Client: How does a binder cover a patch of greasy side chains when charged ones sit right beside them? That is the problem on this bacterial PilZ domain-containing protein, and my starting point is a 74-residue minibinder.

The target: MSDSTNQNDDRRQNYRIIYPETYHPSLMIRNIQYDILDLSETGVRFKLKENVKLPGDLFHAEVKLHNDSTVEILGRIIRITGQHAAMFMVVKKIPYQVILAEQAYLRNMD

The starting binder: HLTYAEVRRRMIARFGPDAEDAVEVVDIMGDLQRYAERGGKVTREQYEETIRAFAGDMDPEVLRELERLVRQVN

Modelled complex:
């Protein structure tokens, strides 16, 4: 058998933060605030609000993390499942060091 | 030279439902192009990163054709 070997570099699964019920950072889209359920350098999943429409193309948003630190992001909605949506970030994403700092914050919570 | 709209149509025509992830990539790439046309800064690496983000979810034949057609855009 001479099949070529594909190396599976699973870098997309590095450092995904799954937030507990006791703390959710905020995603701000067009002045509406959403609870973030999980976060990575390129992805954010958040809880939908009833009767609120999401943009259908690339849009700017802000992620507000612990200590009121904020990160401007740019992305689009790639999936809506039940009461959750997933946004994929391009160009303006969450810096790796910010993900590490958020992880450290969560580790220090009771 | 192709447009992202034509890539989209060709991927759907050839692969039908199996093109779903490729169509998402093309829609993102089209959005990136419009962002750049409005004065945004987009690098070639950022276009390639979009394809890589979805590559693991695509049939290899779909991915190969997507990459071939995308190279003909611009």
């Amino acid at each position: 058998m001479s099949d070529s070997t594909n190396q599976n570099d699973d870098r997309r699964q590095n450092y995904r933060i799954i937030y507990p019920e006791t703390y959710h950072p905020s995603l701000m889209i067009r002045n509406i605030q959403y609870d973030i359920l999980d976060l990575s350098e390129t992805g954010v999943r958040f809880k939908l609000k009833e009767n609120v429409k999401l943009p259908g193309d690339l849009f700017h948003a802000e992620v507000k993390l612990h200590n009121d630190s904020t990160v401007e992001i740019l992305g689009r909605i790639i999936r809506i499942t039940g009461q959750h949506a997933a946004m994929f970030m391009v160009v303006k994403k969450i810096p790796y060091q910010v993900i590490l700092a958020e992880q450290a914050y969560l580790r220090n919570m009771d | 030279h192709l447009t992202y709209a034509e890539v989209r149509r060709r991927m759907i025509a050839r692969f039908g439902p199996d093109a779903e992830d490729a169509v998402e990539v093309v829609d993102i790439m089209g959005d990136l192009q419009r962002y750049a046309e409005r004065g945004g800064k987009v690098t070639r690496e950022q276009y390639e990163e979009t394809i890589r983000a979805f590559a693991g979810d695509m049939d290899p034949e779909v991915l190969r054709e997507l990459e071939r057609l995308v190279r003909q855009v611009n």

Consultant: The site lies on strands and neighboring loops, where the target's L58, L74, I78, F88, V90 and V91 mix with its charged D57, R76 and K93. Every structure and outcome here is a computed prediction, with no assay behind it.

From the binder's second helix, E24 and D31 form salt bridges with target R76, while I28, L32 and Y35 cover hydrophobic surface. From the third, Q46 meets target V91, E49 pairs with K93, and A53 and F54 lie against F88.

Client: What does D31Y do in the binder?

Consultant: It is predicted to be very harmful. D31 rests against the target's D57 and L58 while pairing with R76, and with tyrosine there, no reliable bound arrangement emerges. Losing the negative charge and adding a bulky ring could both be responsible. The starting design remains the current lead.

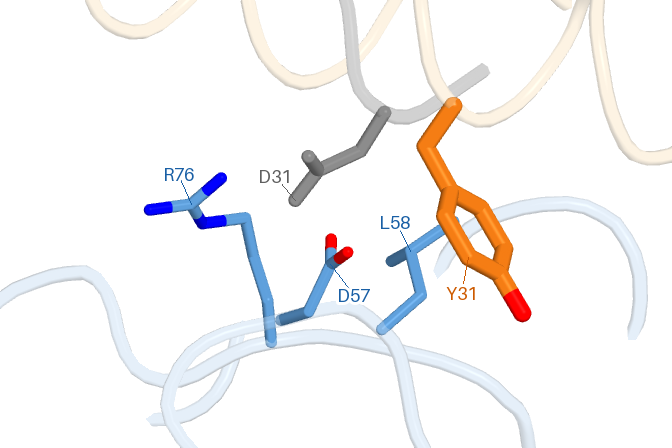
D31Y near target D57, L58 and R76, with the old side chain in gray, the new one in orange and target residues in blue. Here and below, any dashes link polar atoms that lie close in one sampled model; the description keeps to bonds found in a majority of the models.

Client: And E24D/D27W/E49Y/F54Y?

Consultant: That mutant is expected to reduce affinity and is set aside. In the current lead, E24 and D27 engage target R76, E49 pairs with K93, and F54 covers I78 and F88. The mutant's placement is uncertain. Removing acids near basic residues may hurt, but no single replacement can be blamed.

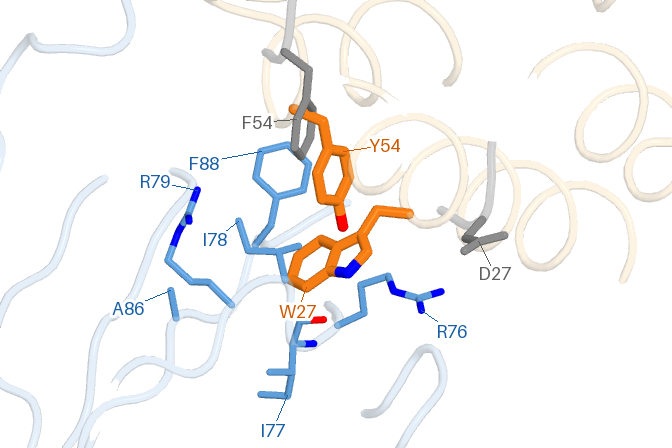
D27W and F54Y, overlaid on the earlier pose, near target R76, I78 and F88.

Client: What about the binder's own D57, changed by D57N?

Consultant: It is predicted to be harmless, with no gain to carry forward. This third-helix aspartate only grazes target R12, and asparagine makes no lasting contact, so the charge appears to matter little.

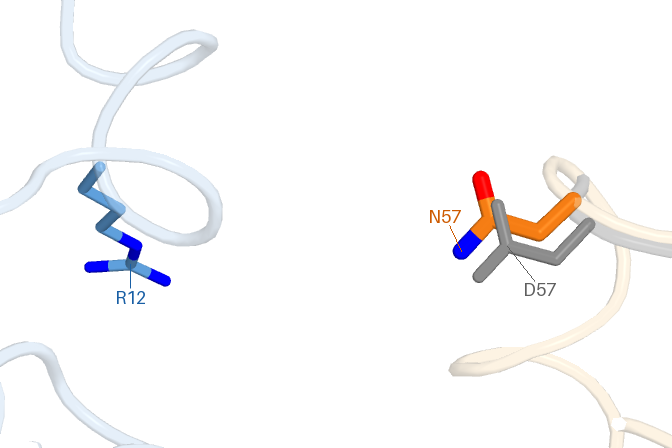
Binder D57N beside target R12.

Client: Suppose the binder takes D31Y/L32A/A53I/D57I.

Consultant: The combination is computed to be strongly unfavorable, with no dependable model of the complex. It removes the D31 salt bridge to target R76, shortens the leucine touching V90 and enlarges the alanine against F88. D31Y is very damaging alone, so this says little about the other replacements. None is kept.

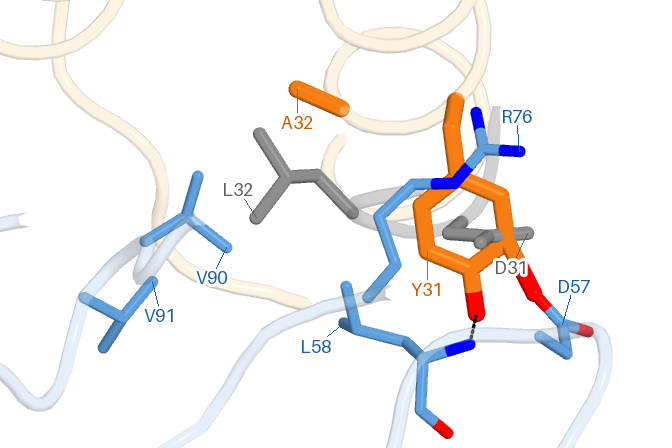
D31Y and L32A among target D57, L58, R76, V90 and V91.

Client: How does Q46W fare?

Consultant: Tryptophan there is expected to reduce affinity, so the current lead stands. Q46 lies against target V91, and the mutant cannot be placed with confidence. A large ring might seem a natural partner for valine, but there may be too little room.

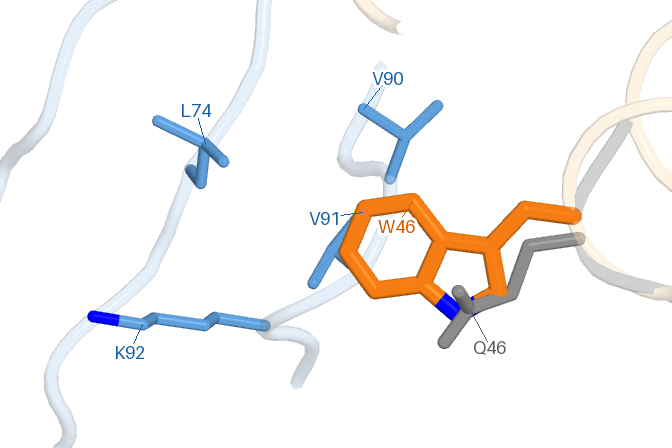
Q46W, overlaid on the earlier pose, near target L74, V90, V91 and K92.

Client: And K41V, in the binder's loop?

Consultant: The computed effect is neutral, and lysine stays. Both side chains merely brush target V91, probably too lightly for their chemistry to count.

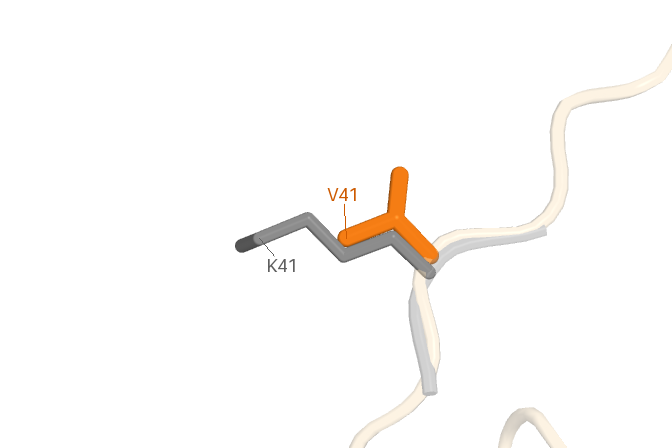
K41V, with no target residue close enough to be drawn.

Client: What happens with I28K/L32I/Y35N/R52Q?

Consultant: Predicted affinity falls steeply, and the mutant is dropped. Binder I28 normally contacts target R76 and F88, L32 meets V90, and Y35 spans L58, L74 and V91, while R52 has no regular partner. No convincing complex is found afterward. A lysine near R76 and the loss of the tyrosine ring are both plausible causes, but they cannot be separated here.

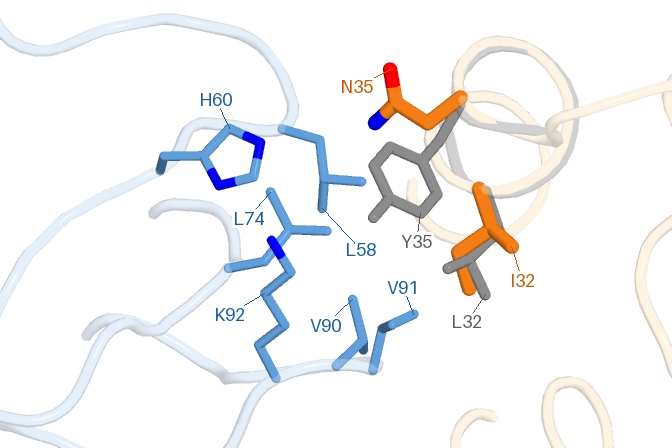
Y35N and L32I, overlaid on the earlier pose, near target L58, L74, V90 and V91.

Client: What about Q46N?

Consultant: This replacement is predicted to be helpful, and the mutant becomes the current lead. Asparagine keeps the contact with target V91 using a side chain one carbon shorter, although binder Y35 loses its own contact with that valine. Together with the tryptophan result, this suggests that a compact residue fits best, though the contacts alone do not explain the gain.

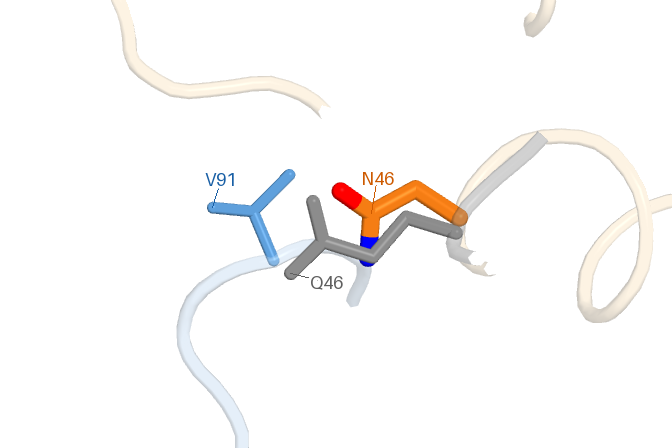
Q46N beside target V91.

Client: On that background, what does E24V/D27E/L32I/F54L do?

Consultant: It leaves predicted affinity about level and is not adopted. V24 still touches target I78 but cannot pair with R76. E27 now makes that salt bridge, where D27 has only a glancing contact in the current lead. I32 keeps V90, and L54 keeps F88 but loses I78. Gains and losses may be cancelling.

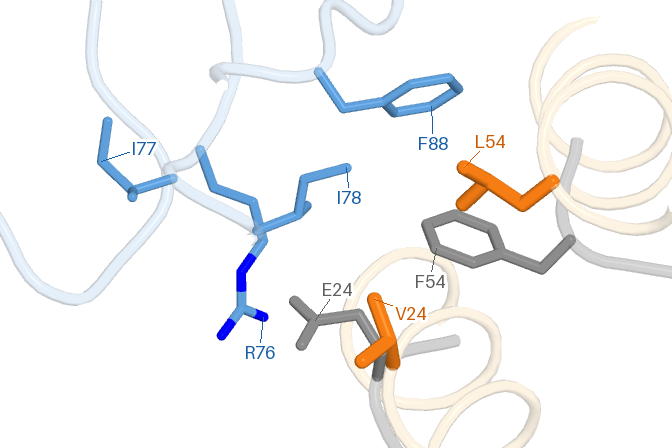
E24V and F54L near target R76, I78 and F88.

Client: And E24N alone?

Consultant: It is expected to enhance affinity greatly, making this mutant the current lead. Asparagine stays against target I78 and gives up the salt bridge to R76. Binder D27 settles against that arginine, while binder R34 also comes near it, bringing like charges together. Perhaps a neutral residue is easier to bury beside I78, since a charge pays more for shedding water. The contacts do not fully account for so large a gain.

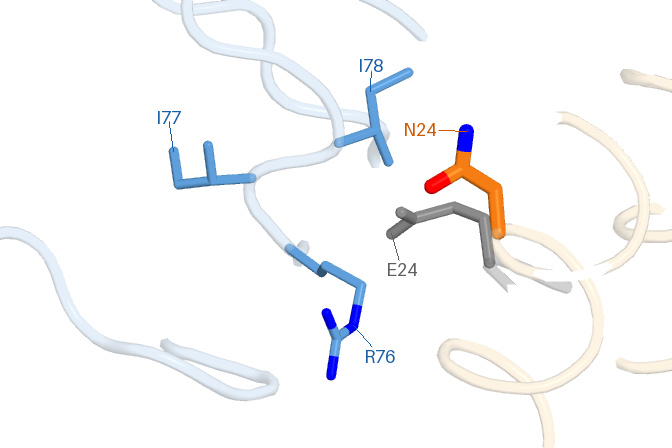
E24N near target R76, I77 and I78.

Client: What of E20Q/D27R/N46Q/A53F?

Consultant: That set is computed to be highly unfavorable and yields no trustworthy pose, so it is discarded. E20 only skims target R79. D27R puts a positive charge where the aspartate meets R76, N46Q undoes an earlier gain near V91, and A53F adds bulk against F88. Repulsion and crowding are reasonable guesses, with individual shares unknown.

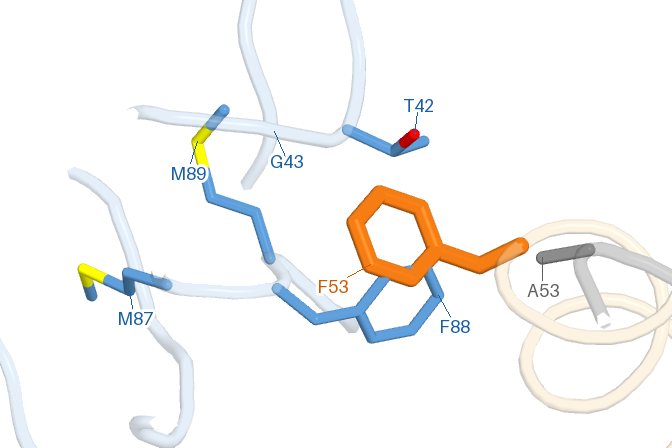
A53F, overlaid on the earlier pose, near target M87, F88 and M89.

Client: Does R38Q change anything?

Consultant: It is predicted to be harmless and no more, so arginine stays. Neither residue at this second-helix position keeps in contact with the target, which probably explains the indifference.

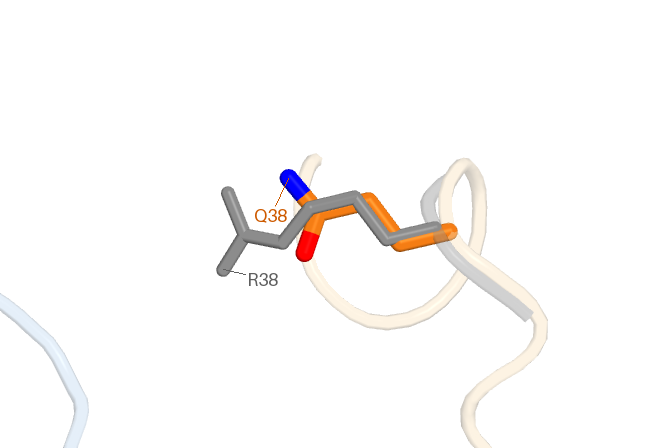
R38Q, with no target residue near enough to be shown.

Client: And A53S?

Consultant: Expected affinity is essentially unchanged, and the current lead is retained. Serine lies against target F88 just as alanine does. A small hydroxyl seems to be tolerated there without adding anything.

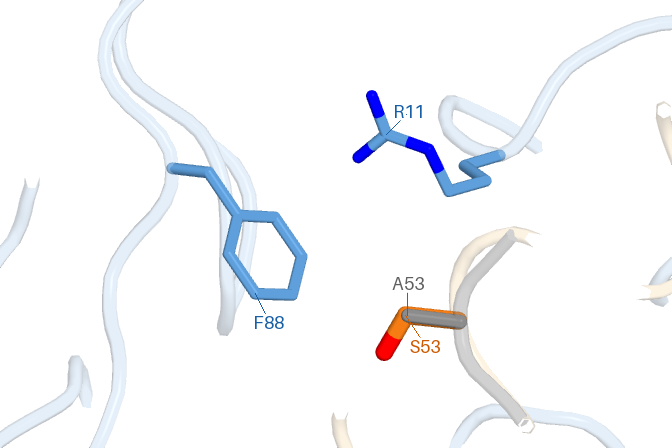
A53S near target R11 and F88.

Client: Next door, what about F54G?

Consultant: The prediction is very harmful, and phenylalanine stays. Its ring covers target I78 and F88, whereas glycine holds neither. Binder I28 gains contact with R76 as D27 loses it. Stripping the side chain probably uncovers the hydrophobic patch, and glycine may also loosen the helix.

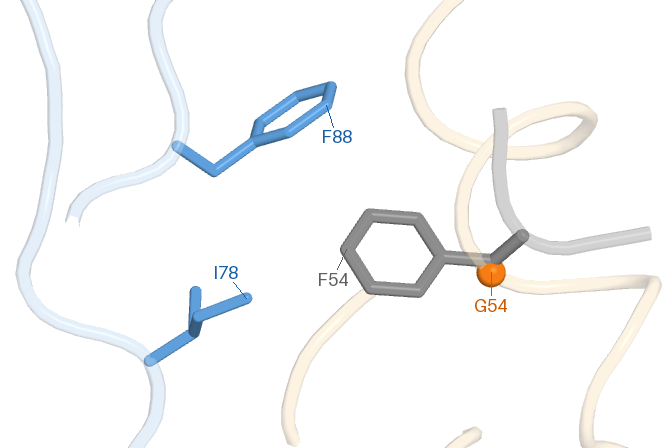
F54G beside target I78 and F88.

Client: How does V26I/T50V/A53G/D59P compare?

Consultant: It is computed to be favorable and takes over as the current lead. T50 only grazes target F88 and V90, while V50 sits properly against V90. G53 has less contact with F88 than alanine does, and binder positions 26 and 59 make no consistent target contact before or after. Elsewhere, D27 forms a salt bridge with R76, I28 meets that arginine, and binder R34 is no longer close to it. Trading threonine's hydroxyl for a methyl should suit a hydrophobic neighbor, but the credit belongs to the set.

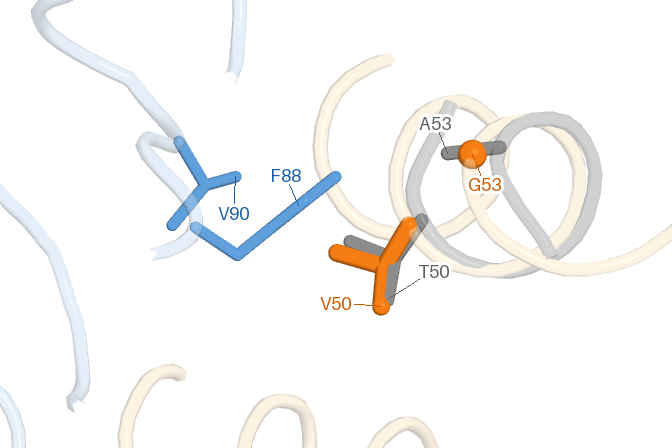
T50V and A53G near target F88 and V90.

Client: And L32F?

Consultant: Phenylalanine is expected to reduce affinity, so leucine is kept. The ring still touches target V90, but binder D27 loses its salt bridge to R76, D31 its hydrogen bond to the L58 backbone, and N46 its contact with V91. Binder R34 also approaches R76 again. The extra bulk seems to nudge the binder out of position.

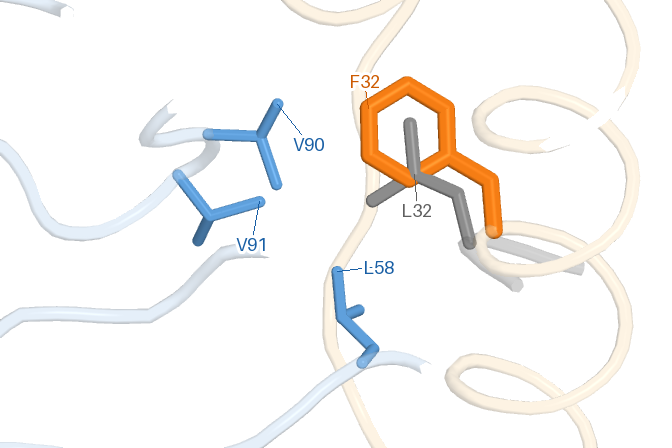
L32F near target L58, V90 and V91.

Client: Which design comes out best overall?

Consultant: The one carrying E24N/V26I/Q46N/T50V/A53G/D59P. It is predicted to bind far better than the start, and its interface is modelled with confidence.

Its sequence: HLTYAEVRRRMIARFGPDAEDAVNVIDIMGDLQRYAERGGKVTRENYEEVIRGFAGDMPPEVLRELERLVRQVN

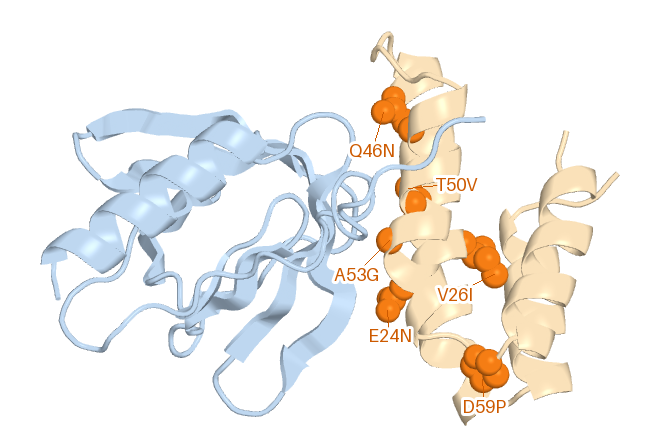
The whole final complex, with the target in pale blue, the binder in pale orange and side chains that differ from the start as orange spheres.

Client: So what does this target want from a binder?

Consultant: The predictions favor acids at binder positions 27 and 31, facing target R76, with D31 also hydrogen bonding to the L58 backbone. E49 supplies a partner for target K93, though it is never varied alone. Around these, they favor close hydrophobic cover: binder I28 and F54 over target F88, F54 also over I78, L32 and V50 against V90, and Y35 across L58 and L74. Support for I28, Y35 and V50 comes only from contacts and combined mutants.

Compact, neutral asparagine is favored at binder position 24, beside target I78, and at 46, beside V91. Small residues are tolerated at 53, and the changes tried at binder positions 38, 41 and 57 make little difference. The predictions argue against aromatic bulk at 31, 32 or 46, against removing the side chain at 54 and, less certainly, against positive charge facing target R76.